Nanobody recognition of a HigA family antidote protein

A phenylalanine on a helix, with a tryptophan next to it in sequence, was the landmark of the site examined here. The target was a bacterial addiction module antidote protein of the HigA family, and the binder was a nanobody.

Target sequence: MSRPAVHPGKILAGELLQLGVSPTELSRLINVPPNRITQIIHGRRNITGDTALRLGHWFRNSAQFWLNLQSAYDISLAEEKAGDEIEKLPVRGDPANTSESPHQRRKMGGGR

Starting nanobody: EVQLVESGGGVVQPGRSLRLSCAASGFSLNDFSMHWVRQAPGKGLEWIGNILLSTYRDYNPSLKSLVTISRDDSTNTLYLQMNSLRAEDTAIYYCARDEFLSFDIDYFDYWGKGTLVTVSS

Predicted starting complex, target first:
């Protein structure tokens, strides 16, 4: 299944627009510098553990949700940039690189 | 106990609309990506779309003009609105939870039993 990658800032921006809450107001509510939220919304800053905890608190959901969004985006971006190159790298148990049994050389592709 | 229960399927005539429901229990919709997937007779699984939080929705491009995903937080229920139904829309429709936001159907961790939609004249 083909999956679109989206920066978590786009999701955050949509939620704030629906709630009528500005990025500056959110920054004040969760006690972070104003540009942290605007940079996240514009895709220029990643969500870290500290920000995820603060967003989870305010949105009444888990910090893990926000970090999972960030991780999915990071992987998608890395695949776009280097996916073809990475697919050519050896896998553990590849008979061309080891004397291991071919029956042990089974690996699912990771990043796509 | 995590459960997903689809409902609203049945026999409908071509050109009509139908809304399916997915009642979720044991978890908050705010913590996961929720997906609709269908399987036509003799075919593989086809991803319909997903919803994240209240506002982010993404759809299979081939179905985008025909479907809308929504949710009701007060009842913890996910919906699929389908319009202008065609015979090829006959399928079992599933809702599914994506715990790790993988967006990979092979890694959705909970599935409902499905609800059958038959589009027939």
């Amino acid at each position: 299944m083909s999956r679109p990658a989206v920066h978590p800032g786009k999701i955050l921006a949509g939620e704030l627009l629906q709630l009528g809450v500005s990025p500056t107001e959110l920054s004040r509510l969760i006690n972070v510098p104003p540009n942290r939220i605007t940079q996240i919304i514009h895709g220029r800053r990643n969500i870290t553990g500290d920000t995820a905890l603060r967003l989870g608190h305010w949105f009444r959901n888990s910090a893990q949700f926000w970090l999972n969004l960030q991780s999915a985006y990071d992987i998608s971006l890395a695949e776009e940039k280097a996916g073809d190159e990475i697919e050519k790298l050896p896998v553990r148990g590849d008979p061309a690189n080891t004397s291991e049994s071919p029956h042990q050389r089974r690996k699912m592709g990771g990043g796509r | 106990e995590v459960q997903l229960v689809e409902s609203g399927g049945g026999v409908v005539q071509p050109g009509r609309s139908l809304r399916l429901s997915c009642a979720a229990s044991g978890f908050s919709l705010n913590d996961f990506s929720m997906h609709w997937v269908r399987q036509a007779p003799g075919k593989g699984l086809e991803w319909i779309g997903n919803i994240l939080l209240s506002t982010y929705r993404d759809y299979n491009p081939s179905l985008k003009s025909l479907v809308t995903i929504s949710r009701d937080d007060s009842t913890n229920t996910l919906y699929l609105q389908m319009n202008s139904l065609r015979a090829e829309d006959t399928a079992i429709y599933y809702c599914a939870r994506d715990e790790f936001l993988s967006f990979d159907i092979d890694y959705f961790d909970y599935w409902g039993k499905g609800t059958l939609v038959t589009v027939s004249s």

Every structure described, like every gain, loss or tie in binding, was a computational estimate rather than a measurement. Residues are numbered sequentially along each chain, without an antibody numbering scheme.

That phenylalanine, Phe65, belonged to a hydrophobic patch with Ile11, Trp66 and Leu69. The target also offered polar groups, including Glu15 and Asn68 on helices and Arg3, Asn61 and Ser62 on loops. Each variant was built on the best design so far, called the reference, and compared with it.

1. The variant combining p.Asp31Asn in CDR1 with p.Asp58Glu in CDR2 was predicted to be a stronger binder than the starting nanobody. Asn31 kept the aspartate's hydrogen bonds to the backbone and side chain of target Ser62. Whereas Asp58 had only grazed target Pro4, the longer Glu58 formed a salt bridge with Arg3. The pose also shifted, and binder Tyr56 gained contact with target Lys10. The salt bridge was a plausible contributor, although neither mutation was tested alone. Both were carried forward.

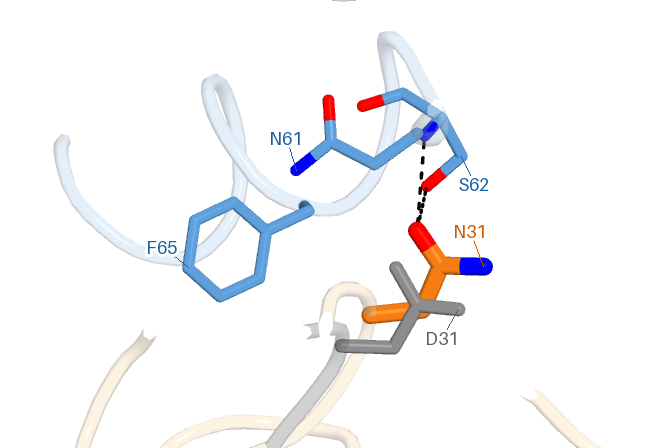
The p.Asp31Asn mutation, with the old side chain in gray, the new one in orange, and target Asn61, Ser62 and Phe65 in blue. The close-ups each come from a single predicted structure, whose polar contacts are dashed; the description keeps to bonds found in a majority of the models.

2. Introduced together, p.Tyr56Val in CDR2 and p.Ile105Val in CDR3 were a large setback for predicted binding. Tyr56 had lain against target Val6, Lys10 and Ile11, while Ile105 had no consistent partner in the reference. The variant could not be placed reliably on the target, so its contacts were unknown. Loss of the broad aromatic ring seemed the likelier cause, and the reference stood.

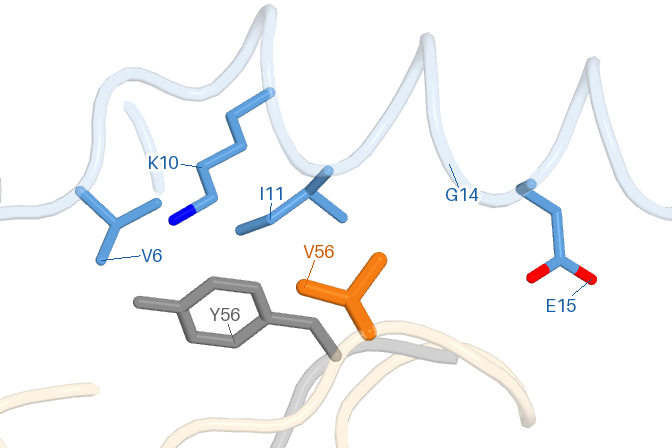
The p.Tyr56Val mutation beside target Val6, Lys10 and Ile11.

3. With p.Leu52Ile in CDR2, modelled recognition of the target was better. Both isomers rested against target Ile11, Phe65 and Leu69, so the contacts did not explain the gain. Branching nearer the backbone may have fitted the same hydrophobic volume more neatly into this patch. Ile52 became part of the reference.

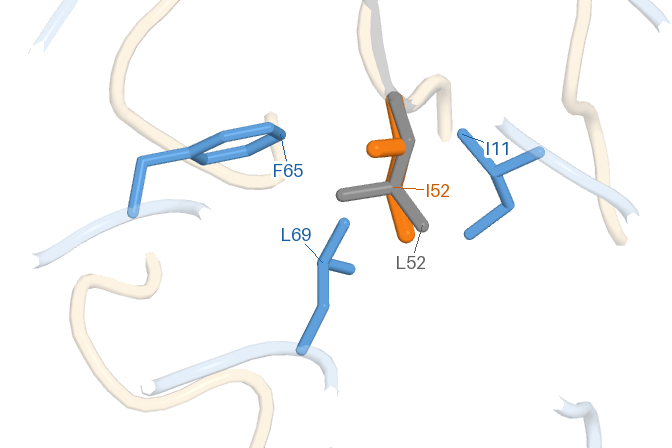
The p.Leu52Ile mutation with target Ile11, Phe65 and Leu69.

4. The CDR1 pair p.Asn30Met and p.Asn31Leu was predicted to leave the nanobody a far poorer binder. Position 30 lost its backbone hydrogen bond to target Asn61 and merely brushed Phe59. Leu31 leaned on target Asn61 but had no polar side chain to bond with Ser62. Elsewhere, binder Glu99 lost its backbone bond to target Asn68. New hydrophobic contacts from CDR3 apparently did not make up for these losses, and neither mutation was kept.

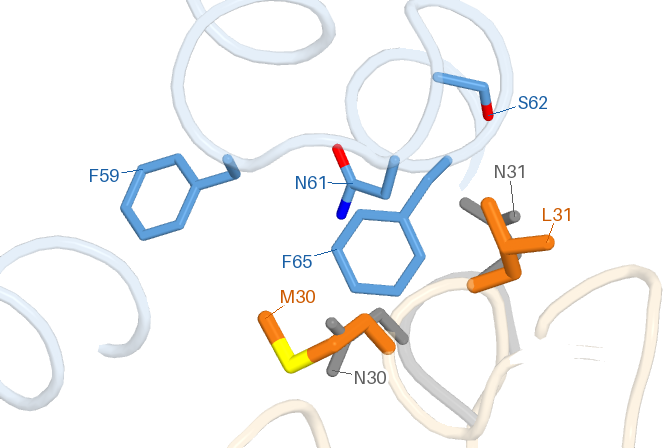
The p.Asn30Met and p.Asn31Leu mutations near target Phe59, Asn61 and Ser62.

5. The CDR3 variant p.Asp104Ser was computed to be about as effective a binder as the reference. Neither aspartate nor serine made lasting contact with the target, which probably explained why removing the charge mattered so little. Asp104 was retained.

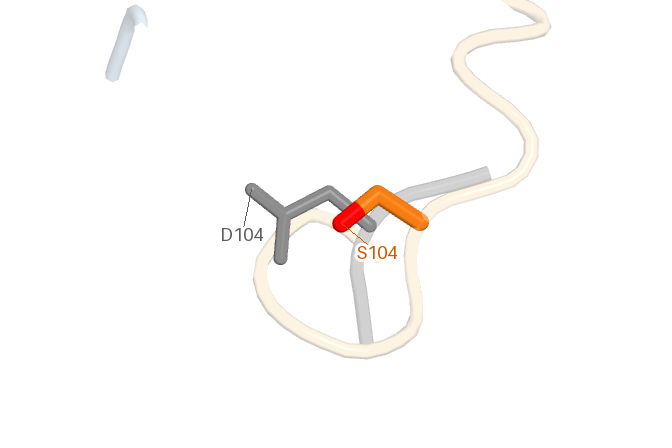
The p.Asp104Ser mutation, with no target residue near enough to be drawn.

6. Introduced into the same loop, p.Ser102Thr was an essentially neutral change for predicted binding. This position had no stable target partner before or after, so the added methyl group presumably had nothing to bury itself against. The reference kept Ser102.

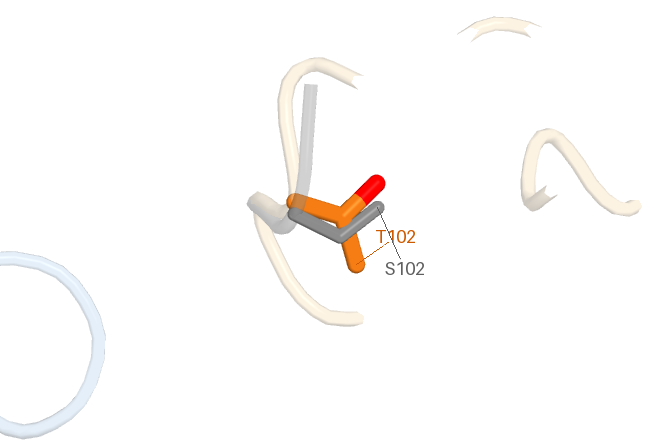
The p.Ser102Thr mutation, with no target residue within drawing range.

7. With p.Thr55Arg in CDR2 and p.Phe100Thr in CDR3, predicted recognition was poorer. Thr55 had nestled against target Gly14, Glu15 and Gln18, bonding to Glu15 through both backbone and hydroxyl. Arg55 kept the backbone bond and reached target Leu17, but lost the side-chain bond without forming a salt bridge. Position 100 gave up only a glancing contact with target Ala72. The missing hydroxyl at 55 was therefore the more likely cause, though unproven, and the pair was dropped.

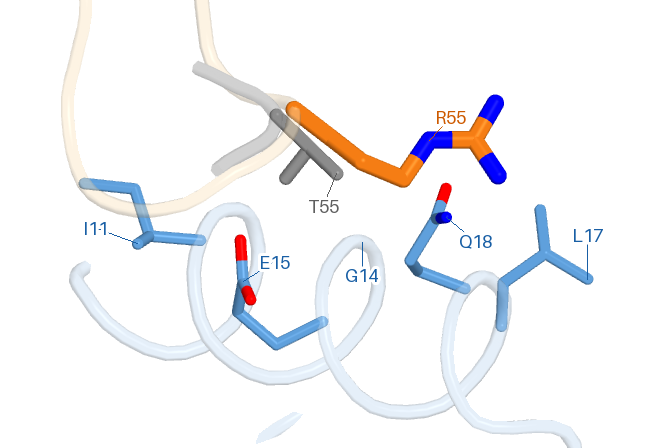
The p.Thr55Arg mutation alongside target Gly14, Glu15, Leu17 and Gln18.

8. Against the reference, p.Leu53His in CDR2 was predicted to make a poorer binder. Leu53 had contacted target Glu15, Phe65 and Trp66. Histidine added a hydrogen bond to Glu15 but no longer touched Trp66, and binder Ile52 lost target Leu69. This single mutation suggested that leucine's nonpolar fit was worth more than an extra polar bond. Leu53 stayed.

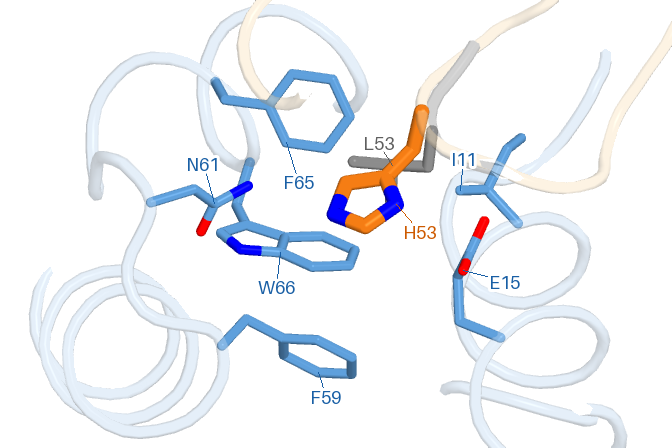
The p.Leu53His mutation among target Glu15, Phe65 and Trp66.

9. The variant carrying p.Asn30Leu in CDR1 and p.Leu53Tyr in CDR2 was modelled as a weaker binder. Leu30 preserved the backbone hydrogen bond to target Asn61. Tyr53 spread onto target Phe59 and Asn61 and bonded to the Phe59 backbone but, like histidine, lost Trp66. Binder Ser54 also gained bonds to target Glu15 and Gln18. These additions may have been outweighed by poorer hydrophobic fit at 53, although a cost at 30 could not be excluded. Neither mutation was adopted.

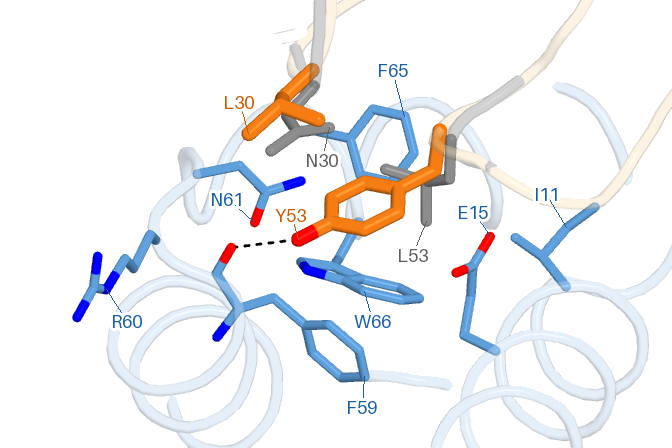
The p.Asn30Leu and p.Leu53Tyr mutations with target Glu15, Phe59, Asn61, Phe65 and Trp66.

10. Placed in CDR2, p.Ile52Trp was a severe setback for computed binding. Tryptophan still contacted target Ile11, Phe65 and Leu69 and extended to Arg3. Nearby, binder Thr55 lost target Gly14, while binder Ser54 gained a bond to target Glu15. Since both leucine and isoleucine had fared better, the indole was probably too bulky for the loop to seat well. Ile52 remained.

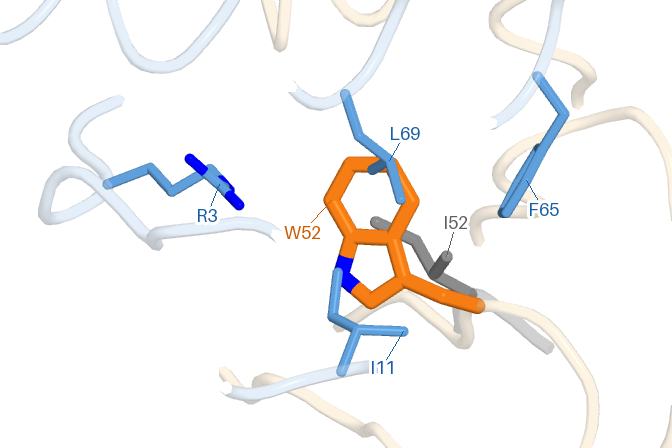
The p.Ile52Trp mutation beside target Arg3, Ile11, Phe65 and Leu69.

11. In the variant with p.Asn31Ser in CDR1 and p.Thr55Lys in CDR2, predicted recognition was much poorer. The shorter Ser31 lost the bonds to target Ser62 and only skimmed Asn61 and Phe65. Lys55 retained contact with target Gln18 but lost Gly14 and the bonds to Glu15, despite its complementary charge. The backbone bond from binder Glu99 to target Asn68 disappeared too. With both mutated positions disrupted, the damage could not be apportioned, and the reference was unchanged.

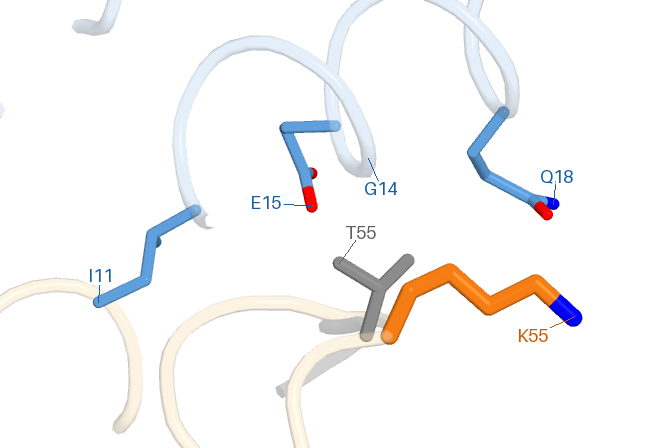
The p.Thr55Lys mutation near target Gly14, Glu15 and Gln18.

12. Together, p.Leu101Phe and p.Phe103Asn in CDR3 were predicted to leave the nanobody a better binder. Leu101 had touched target Asn68 and Leu69, and Phe101 added Phe65, bringing aromatic side chains together. Asn103 kept its predecessor's contact with target Arg3 and added a hydrogen bond to it. Binder Trp47, Leu53 and Phe100 picked up target Arg3, Ile11 and Asn68, respectively, although Ile52 lost Leu69. Each new side chain seemed suited to its partner, and both were carried forward with their separate shares unknown.

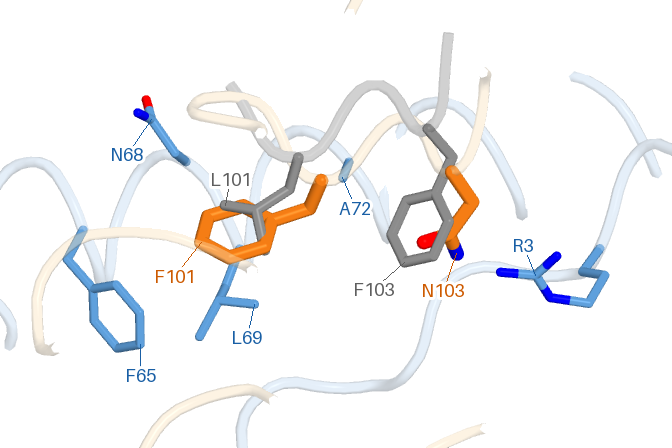
The p.Leu101Phe and p.Phe103Asn mutations with target Arg3, Phe65, Asn68 and Leu69.

13. The variant pairing p.Asn31Gln in CDR1 with p.Ser54Asp in CDR2 was computed to be a weaker binder than this new reference. Gln31, a methylene longer than asparagine, still touched target Asn61 but lost the bonds to Ser62, suggesting that reach mattered as well as polarity. Asp54 kept its backbone bond to target Glu15 while bringing a negative charge close to that carboxylate. Either change could have been costly, and both were discarded.

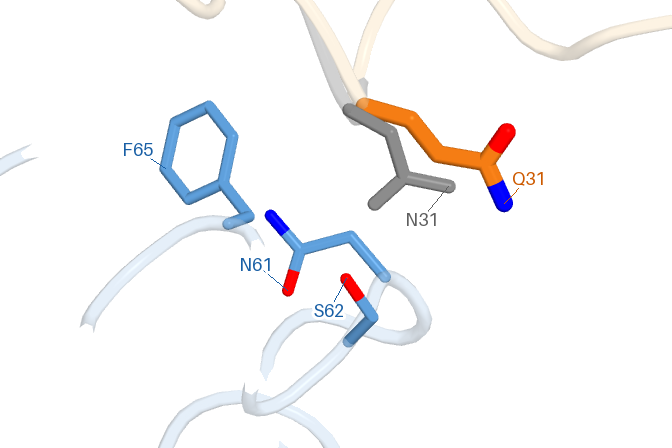
The p.Asn31Gln mutation beside target Asn61, Ser62 and Phe65.

14. Introduced jointly, p.Asn30Tyr in CDR1 and p.Leu53Arg in CDR2 were a major setback for predicted binding. Both engaged target Glu15, Tyr30 through a hydrogen bond and Arg53 through a salt bridge. However, position 30 lost its backbone bond to target Asn61, and position 53 lost Trp66. Binder Asn31 also let go of target Ser62, and Ile52 of Phe65. Engaging the glutamate apparently came at the expense of the surrounding fit, and the reference stood.

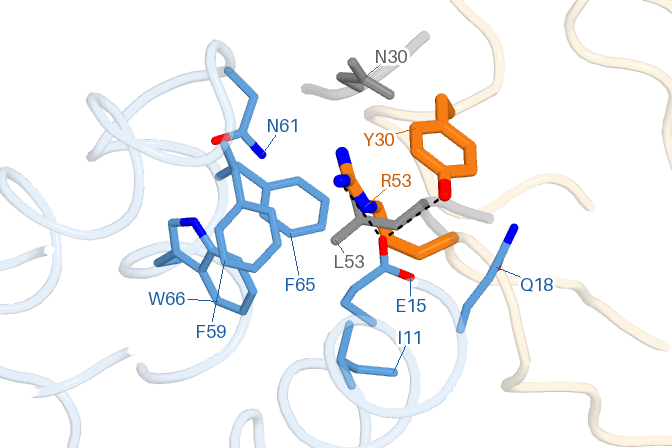
The p.Asn30Tyr and p.Leu53Arg mutations among target Glu15, Asn61, Phe65 and Trp66.

15. With p.Leu53Val in CDR2 and p.Phe101Tyr in CDR3, modelled recognition was far poorer. The shorter Val53 kept target Glu15 and Phe65 but fell short of Ile11 and Trp66. Tyr101 met the same target residues as phenylalanine. Lost packing at 53 agreed with the earlier variants there, but the tyrosine hydroxyl may have carried a penalty of its own. Neither mutation was retained.

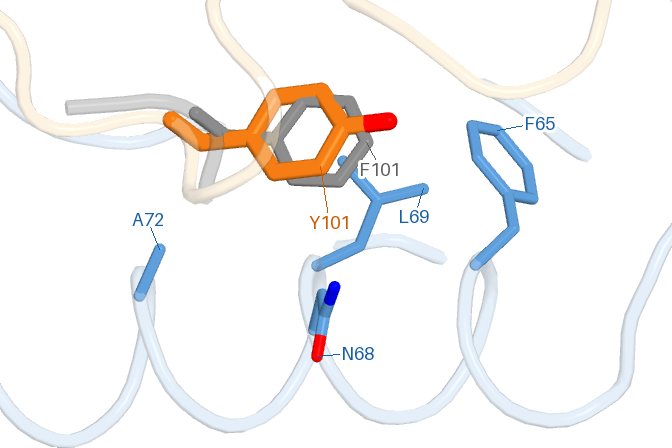
The p.Phe101Tyr mutation with target Phe65, Asn68, Leu69 and Ala72.

16. On its own, p.Phe101Gln in CDR3 was predicted to leave the nanobody a poorer binder. Glutamine still touched target Phe65 and Leu69 but lost Asn68, while binder Ile52 regained Leu69. A flexible polar amide was presumably a worse match than a phenyl ring for this largely hydrophobic surface. Phe101 stayed.

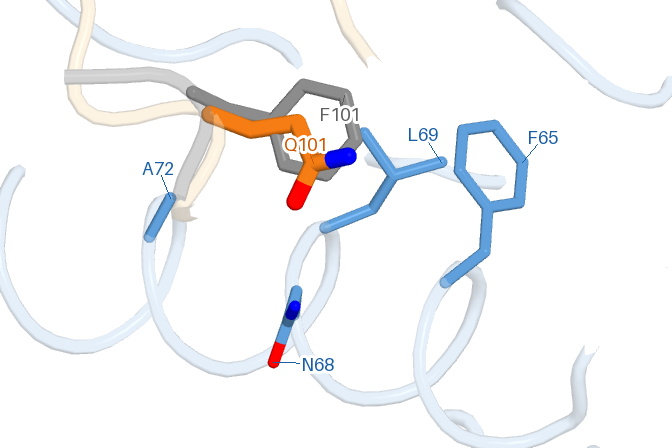
The p.Phe101Gln mutation beside target Phe65, Asn68, Leu69 and Ala72.

The best design overall was variant 12, which carried p.Asp31Asn, p.Leu52Ile, p.Asp58Glu, p.Leu101Phe and p.Phe103Asn. Its predicted binding was far better than that of the starting nanobody, and its interface was modelled with confidence.

Final nanobody: EVQLVESGGGVVQPGRSLRLSCAASGFSLNNFSMHWVRQAPGKGLEWIGNIILSTYREYNPSLKSLVTISRDDSTNTLYLQMNSLRAEDTAIYYCARDEFFSNDIDYFDYWGKGTLVTVSS

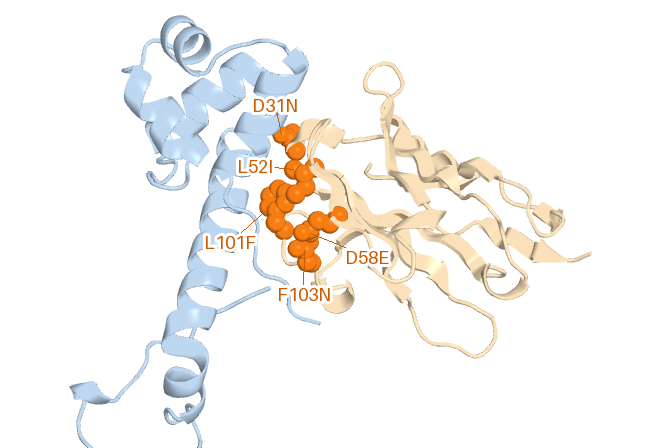
The whole final complex, with the target in pale blue, the binder in pale orange and the side chains that differ from the start as orange spheres.

The predictions favored a binder that covered target Phe65 and its neighbors with closely sized hydrophobic side chains: isoleucine at 52, leucine at 53 and phenylalanine at 101. Leucine was the only residue tried at 53 that contacted target Trp66. Binder Tyr56 extended the covered surface over target Val6, Lys10 and Ile11.

Around that core, the favored design had polar groups of suitable reach: Asn31 for target Ser62, Thr55 for target Glu15, and Glu58 and Asn103 for target Arg3. These preferences were inferred from paired mutations and were correspondingly less certain. The binder's backbone added bonds from position 30 to Asn61, from 54 and 55 to Glu15, and from 99 to Asn68, while the changes tried at 102 and 104 made little difference.

The predictions argued against great bulk at 52, a polar amide at 101 and, more tentatively, long basic residues at 55 or an acid at 54. They also consistently disfavored variants that gained a bond to target Glu15 while giving up existing hydrophobic packing or the hydrogen bonds to Ser62.